# Substitutions in a minibinder against Legionella segregation and condensation protein B

The target was segregation and condensation protein B from Legionella, possibly a single domain of it.

Target sequence: MDEKDILDVFQKMMTKNAGADVILTIDEIFEALGKRDKNFEDVKELVQFCVTQGYLKQTATKPTPGYQLAMEGILMVRHGKITK

Starting minibinder, 93 residues: SELEEALEEEVDRFDEQLKNALWNVLNLIDKISLEELEELVERSIEELRRKREESIRRLREAGGRGADDHVRRVREFFEMFERHLRDDVERRR

In silico complex, binder last:
């Protein structure tokens, strides 16, 4: 599992919402990945990595922080160019 | 504060408009001709330029000089949006 798996969750959700931006908590991201043997801490670390790299933006939602694609994250999902 | 929250909401609204427009272009980029892509990109840039000016106006009305950083961020977001779209057109050539 890598950062592309995290970003694909957002791409899938945006497609379902007719391209509208979506905000997800870490719990919602973890559940959307749909794998019971996933380590929650690994997902949390990947999400934070995505924020650090500028692919995701953290939003001050309640009761826990939410996350959404930043513009560079959209490019990564659609172009696949961020790897090199 | 209520003012800071309002300024951030305006910046976030404009950022969402840019991301939605970028998403739309990227979904069509491999499905339309170069001429159609060029038209779509130029129309999208012009539309979001007008929305940028509206967002800047609202920020200034709400916060005056207190919105200077928010105005800068709005301009930077638009520049990134325009650069990426123009780069996408150049790659098709």
């Amino acid at each position: 599992m890598d950062e592309k798996d995290i970003l694909d969750v957002f791409q899938k959700m945006m497609t379902k919402n007719a391209g509208a931006d979506v905000i997800l908590t870490i719990d919602e991201i973890f559940e959307a990945l749909g794998k019971r043997d996933k380590n929650f801490e690994d997902v949390k670390e990947l999400v934070q990595f995505c924020v650090t790299q500028g692919y995701l933006k953290q939003t001050a939602t309640k009761p826990t922080p939410g996350y959404q694609l930043a513009m560079e994250g959209i490019l990564m999902v659609r172009h696949g160019k961020i790897t090199k | 504060s209520e003012l800071e929250e309002a300024l951030e909401e305006e910046v976030d609204r404009f950022d969402e408009q840019l991301k939605n427009a970028l998403w739309n272009v990227l979904n069509l980029i491999d499905k339309i001709s170069l001429e159609e892509l060029e038209e779509l990109v130029e129309r999208s840039i012009e539309e979001l330029r007008r929305k940028r000016e509206e967002s800047i106006r609202r920020l200034r009305e709400a916060g005056g000089r207190g919105a200077d950083d928010h105005v800068r961020r709005v301009r930077e977001f638009f520049e990134m949006f325009e650069r990426h779209l123009r780069d996408d057109v150049e790659r098709r050539r």

The target's site centred on a helical stretch with nonpolar M71, I74 and L75 alongside E72, R78 and H79. Strand residues K57, Q68 and L69 and the loops containing D21 and T83 also contributed.

In the starting binder, helix 1 laid L18, L22, W23 and L26 against the site, while K19 paired with target D21 and hydrogen bonded to the backbone of target L69. Helix 3 contributed M80, F81, H84 and D88. All structures and effects on binding described here came from computational prediction rather than laboratory measurement.

1. Owing to D12E/N27W, the complex was predicted to weaken. Binder D12 had formed a salt bridge with target K57, and N27 a hydrogen bond with target R78. The variant could not be placed reliably, so neither substitution could be singled out. The starting sequence remained the working design.

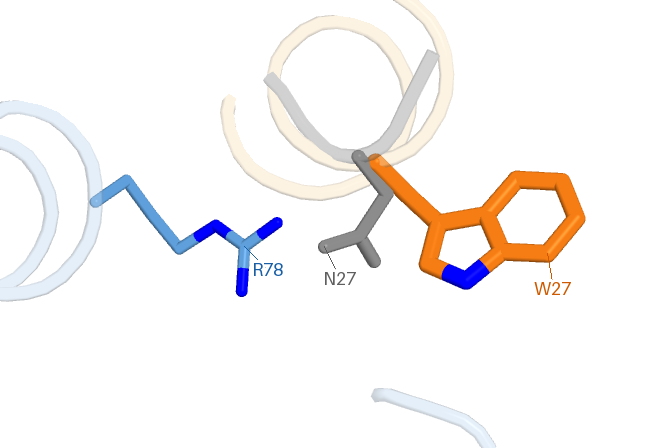
N27W near target R78, overlaid on the earlier pose, with the old side chain gray, the new one orange and target residues blue. Here and below, any dashes link polar atoms that lie close in one sampled model; the text follows the consensus of the predictions, so the two can differ.

2. If tested, H84V would be expected to come out behind the working design. The helix 3 histidine had hydrogen bonded to target E72 and rested against L75. No dependable pose emerged, but a short, nonpolar valine could not have supplied that bond, a plausible reason for the loss. H84 stayed.

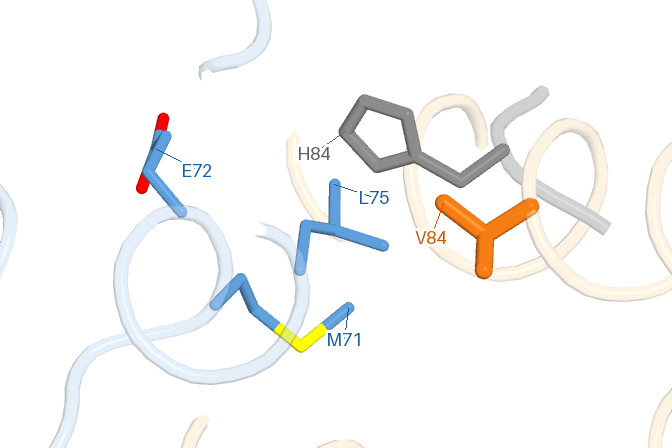
H84V beside target M71, E72 and L75.

3. M80R appeared to improve predicted binding greatly. Like methionine, the arginine in helix 3 lay against target M71, but it added a salt bridge to E72. A long aliphatic stem with a positive tip probably suited this pairing of nonpolar and acidic neighbours. Although binder K19 lost its bridge to target D21 in this model, M80R entered the working design.

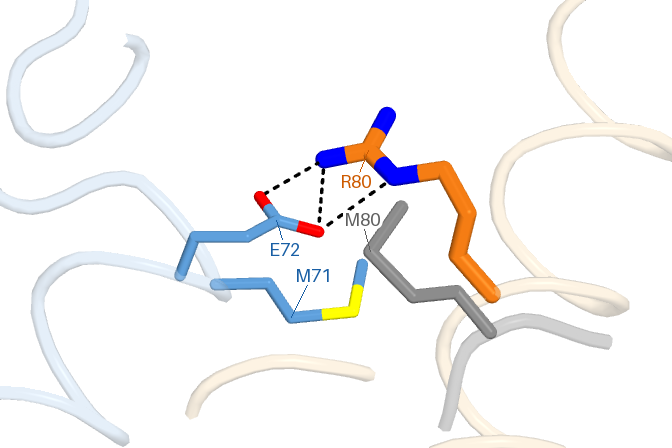
M80R beside target M71 and E72.

4. With D88L, the modelled complex strengthened. The helix 3 aspartate had hydrogen bonded to target H79, whereas leucine only grazed L75. Elsewhere, binder E16 gained contact with target D21, and W23 with target I74. Removing a charge near a nonpolar patch may have helped, though the local contacts did not explain the gain. D88L was carried forward.

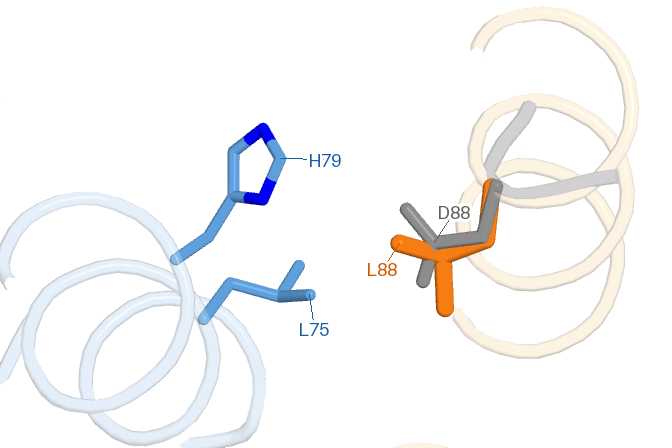
D88L near target L75 and H79.

5. In a test, D87N/R91E would be expected to finish ahead of the working design. Binder D87 had lacked a steady partner, while N87 lay against target T83 and hydrogen bonded to its backbone. E91 preserved the packing and hydrogen bonding that R91 had made with target H79 and extended both to T83. The pair probably tied helix 3 to this target loop, and both were kept, with their separate shares unresolved.

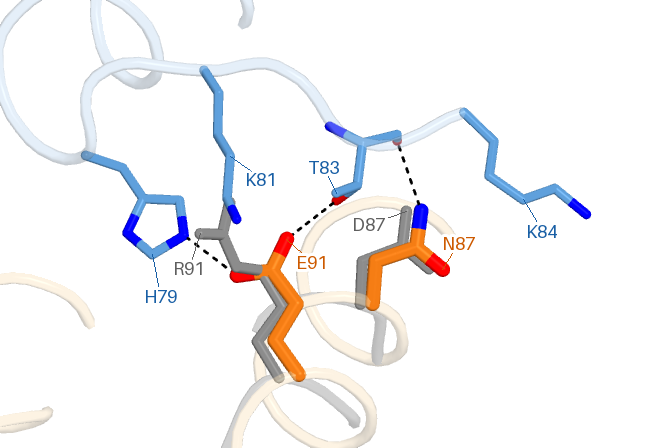
D87N/R91E with target H79, K81, T83 and K84.

6. H84Y appeared to leave predicted binding about the same. Tyrosine retained the hydrogen bond to target E72 and the packing against E72 and L75, trading contact with M71 for I82. Taken with H84V, this suggested that the position suited a ring able to donate a hydrogen bond. The working design kept histidine.

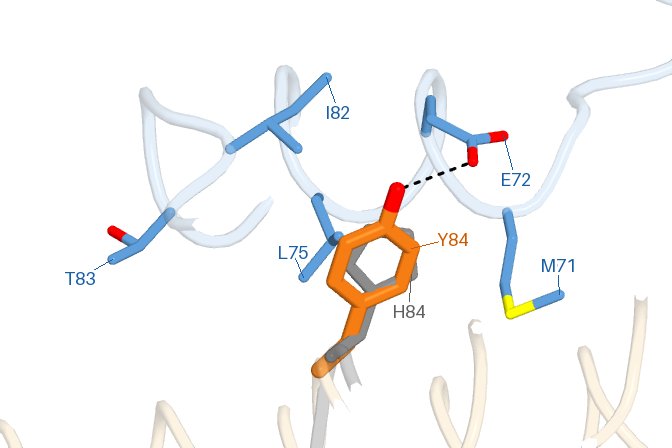
H84Y among target M71, E72, L75 and I82.

7. As a result of R80L, the complex was predicted to weaken. Leucine gave up arginine's packing against target M71 and its salt bridge with E72, which it merely brushed. Binder E91 also lost its hydrogen bond to target T83. Both methionine and leucine had now ranked below arginine, suggesting that the charge mattered, and R80 was retained.

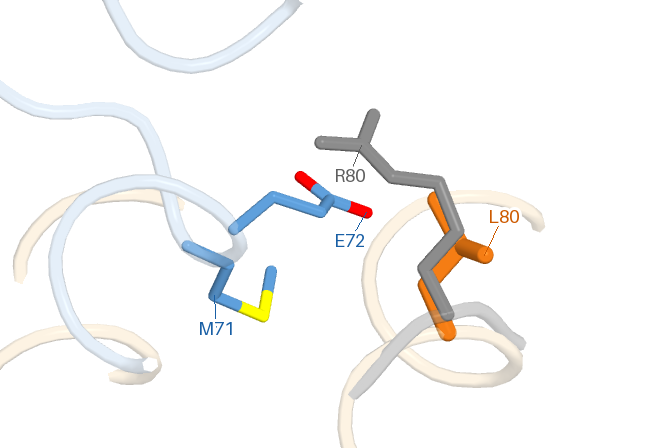
R80L beside target M71 and E72.

8. If tested, L22S/H84L would be expected to fall far behind the working design. Binder L22 had nestled among target M71, I74 and L75, and H84 had hydrogen bonded to target E72. Serine offered little nonpolar surface and leucine no side-chain hydrogen bond, so either could have hurt. The variant had no trustworthy pose and was set aside.

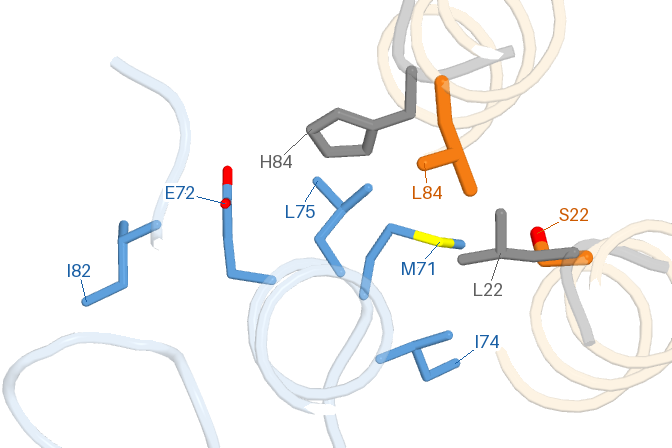
L22S/H84L with target M71, E72, I74 and L75.

9. K19S/L26Y appeared to impair predicted binding severely. In the working design, binder K19 bridged to target D21, hydrogen bonded to the L69 backbone and lay along A70, M71 and I74. Binder L26 leaned on target R78. Serine was probably too short to replace lysine, but the variant's placement was uncertain and tyrosine could also have contributed. Neither was kept.

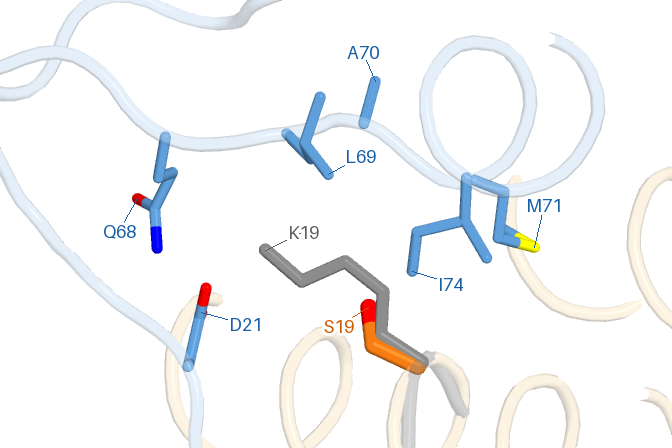
K19S overlaid on the earlier pose, near target D21, L69, A70, M71 and I74.

10. Owing to D15W, the modelled complex weakened sharply. The helix 1 aspartate had formed a salt bridge with target K57, whereas tryptophan spread over K57, Q68 and A70. Contacts shifted elsewhere too, with binder E16 gaining a hydrogen bond to target Q68 and E91 losing its bond to target T83. Added bulk seemed a poor exchange for the charge pair, and D15 stayed.

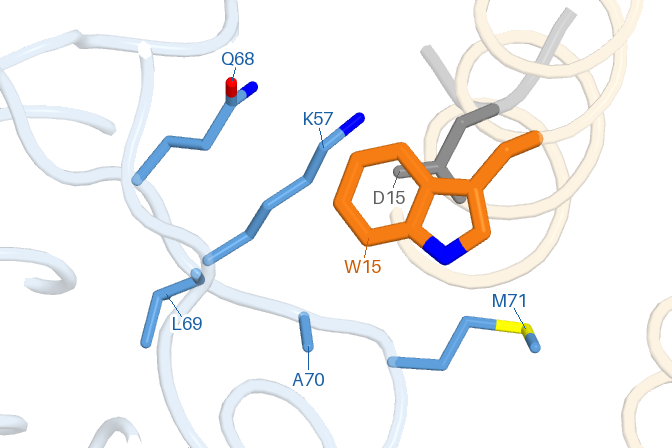
D15W beside target K57, Q68 and A70.

11. Put to a test, E16R would be expected to come out roughly level with the working design. The helix 1 glutamate had sat close to the like charge of target D21, and arginine made a salt bridge there instead. Binder K19, however, lost its own bridge to D21 while gaining a hydrogen bond to target Q68. The substitution was not adopted.

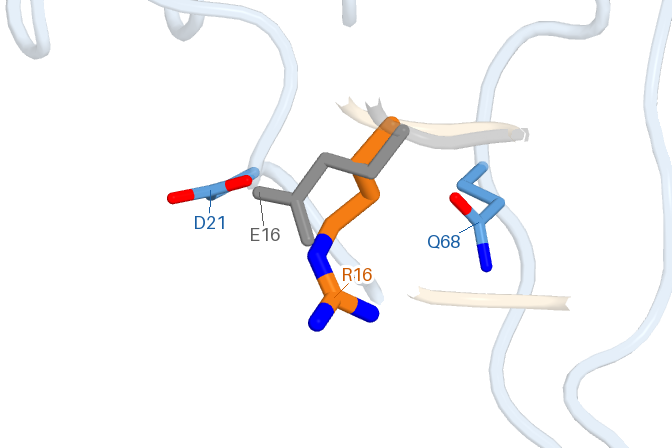
E16R near target D21 and Q68.

12. E16K appeared to have little effect on predicted binding. Lysine also replaced the like-charge contact with a salt bridge to target D21, this time without displacing that of binder K19. Competition with K19 therefore could not explain both results. A charge pair here may simply have been worth little, perhaps because water screened it. E16 remained.

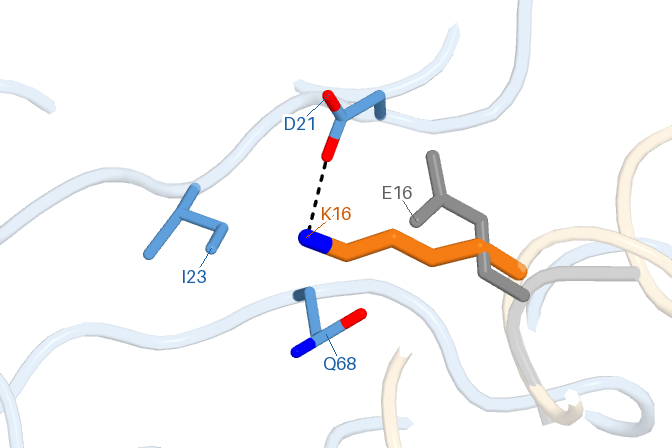
E16K near target D21, I23 and Q68.

13. With K19P, the complex was predicted to weaken. Proline still touched target A70 and M71, but lost lysine's bridge to D21, its bond to the L69 backbone and its contact with I74. The bridge from binder D12 to target K57 also disappeared. Proline lacked lysine's reach and may have distorted helix 1 as well, so K19 was retained.

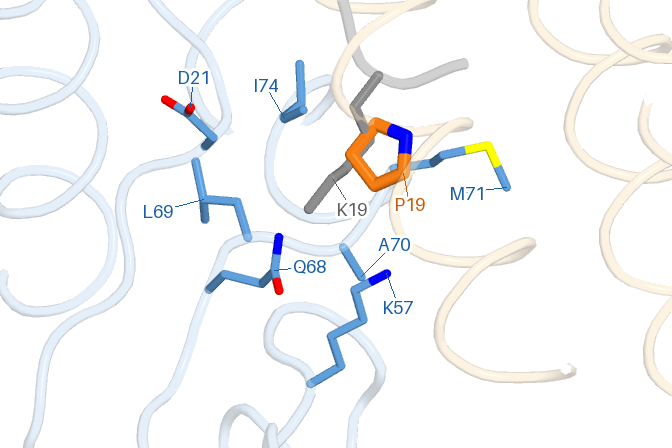
K19P among target D21, L69, A70, M71 and I74.

14. If tested, L26I/N27L would be expected to trail the working design. Isoleucine kept the contact of L26 with target R78 and added I74, but L27 found no steady partner where asparagine had hydrogen bonded to R78. Binder W23 also lost contact with R78. A looser hold on that arginine was a possible cause, though the substitutions were not separated. Both were dropped.

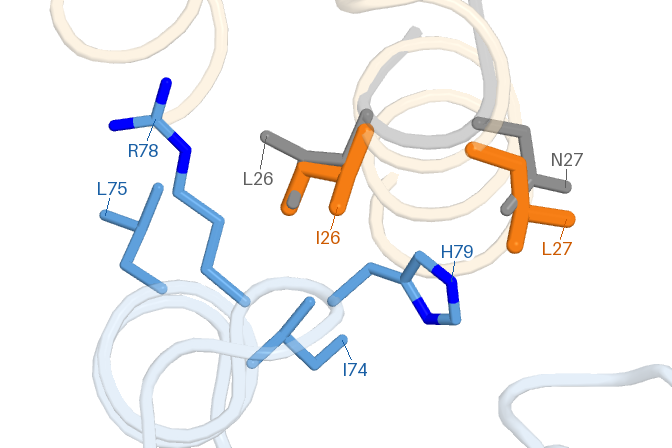
L26I/N27L with target I74, L75, R78 and H79.

15. L26K/R83E appeared to impair predicted binding greatly. Binder L26 had rested against target R78, while R83 had only skimmed target K84. Lysine might have been repelled by R78, but without a reliable pose or either substitution alone, the cause stayed unresolved. The working design was unchanged.

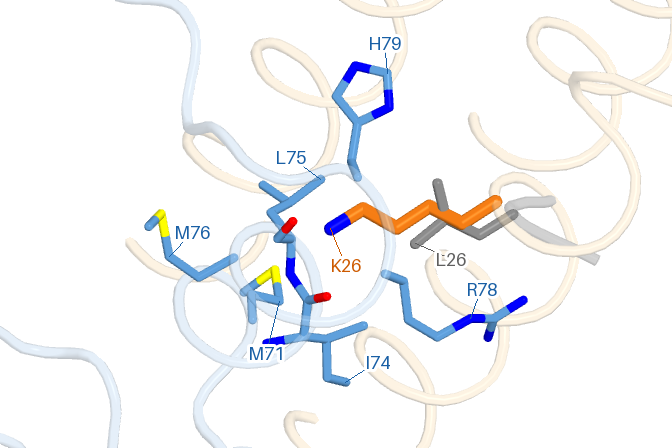
L26K overlaid on the earlier pose, near target I74, L75, R78 and H79.

16. Owing to K19D, the modelled complex weakened greatly. Aspartate placed a negative charge beside target D21 and lost the bond to the L69 backbone and the packing on A70 and M71, though it still touched I74. It formed a salt bridge with target K57, but binder D12 lost its own. Shorter reach and charge repulsion probably both counted, and K19 stayed.

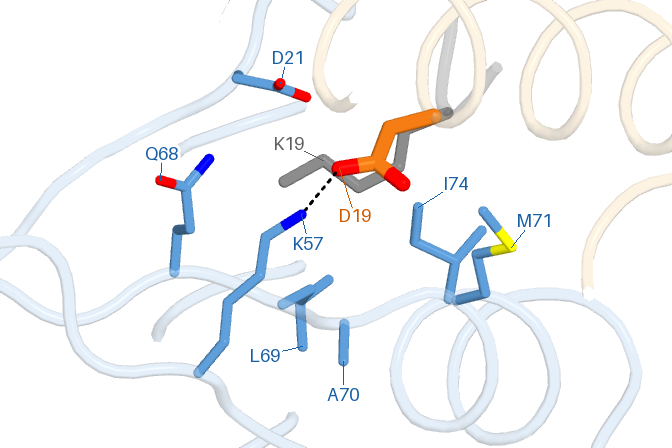
K19D among target D21, K57, L69 and I74.

17. In a test, N20Y/F77N would be expected to come out ahead of the working design. In helix 1, tyrosine settled against target G19, which N20 had only brushed. Binder position 77 made marginal contact with target M71 both before and after. Elsewhere, R83 gained packing against target K84, and N87 a further hydrogen bond to target T83. A flat ring may have suited the accessible backbone at glycine, but neither substitution could be credited alone. Both were kept.

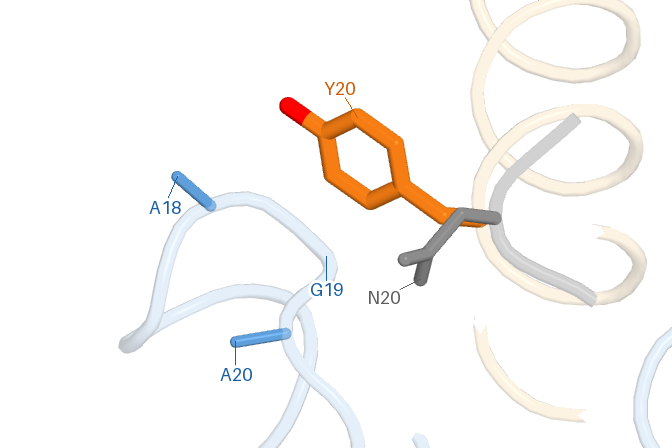
N20Y beside target A18, G19 and A20.

The best design overall carried N20Y/F77N/M80R/D87N/D88L/R91E. Its predicted binding ranked far above that of the start, and its interface was modelled with confidence.

Final sequence: SELEEALEEEVDRFDEQLKYALWNVLNLIDKISLEELEELVERSIEELRRKREESIRRLREAGGRGADDHVRRVRENFERFERHLRNLVEERR

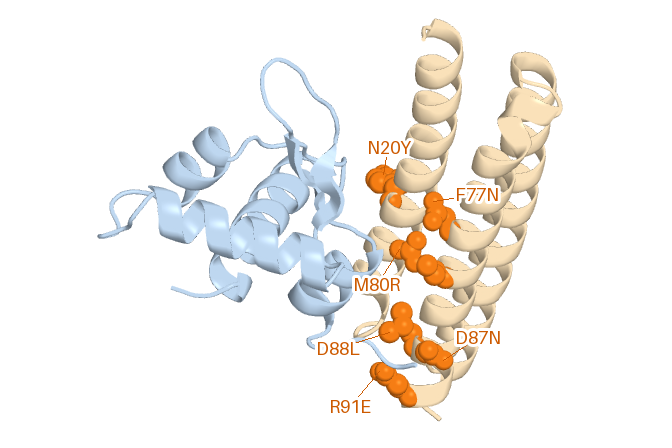
The whole final complex, with the target pale blue, the binder pale orange and side chains differing from the start as orange spheres.

In binder helix 1, the predictions favored an acid at position 15 facing target K57, and a long, positive lysine at 19 reaching target D21 and the L69 backbone. Nonpolar L18 and L22 covered the patch around target M71, while W23, L26 and the hydrogen-bonding N27 held target R78. Support for these latter residues came only from contacts or paired substitutions. Position 16 accepted either charge.

In helix 3, the predictions favored arginine at 80 spanning target M71 and E72, histidine or tyrosine at 84 bonding to E72, and leucine over aspartate at 88. Polar N87 and E91, facing target T83 and H79, were favored as a pair, as were Y20 and N77. The predictions argued against proline or an acid at 19, tryptophan in place of the acid at 15, and the nonpolar side chains tried at 80 and 84, which gave up a polar link to target E72.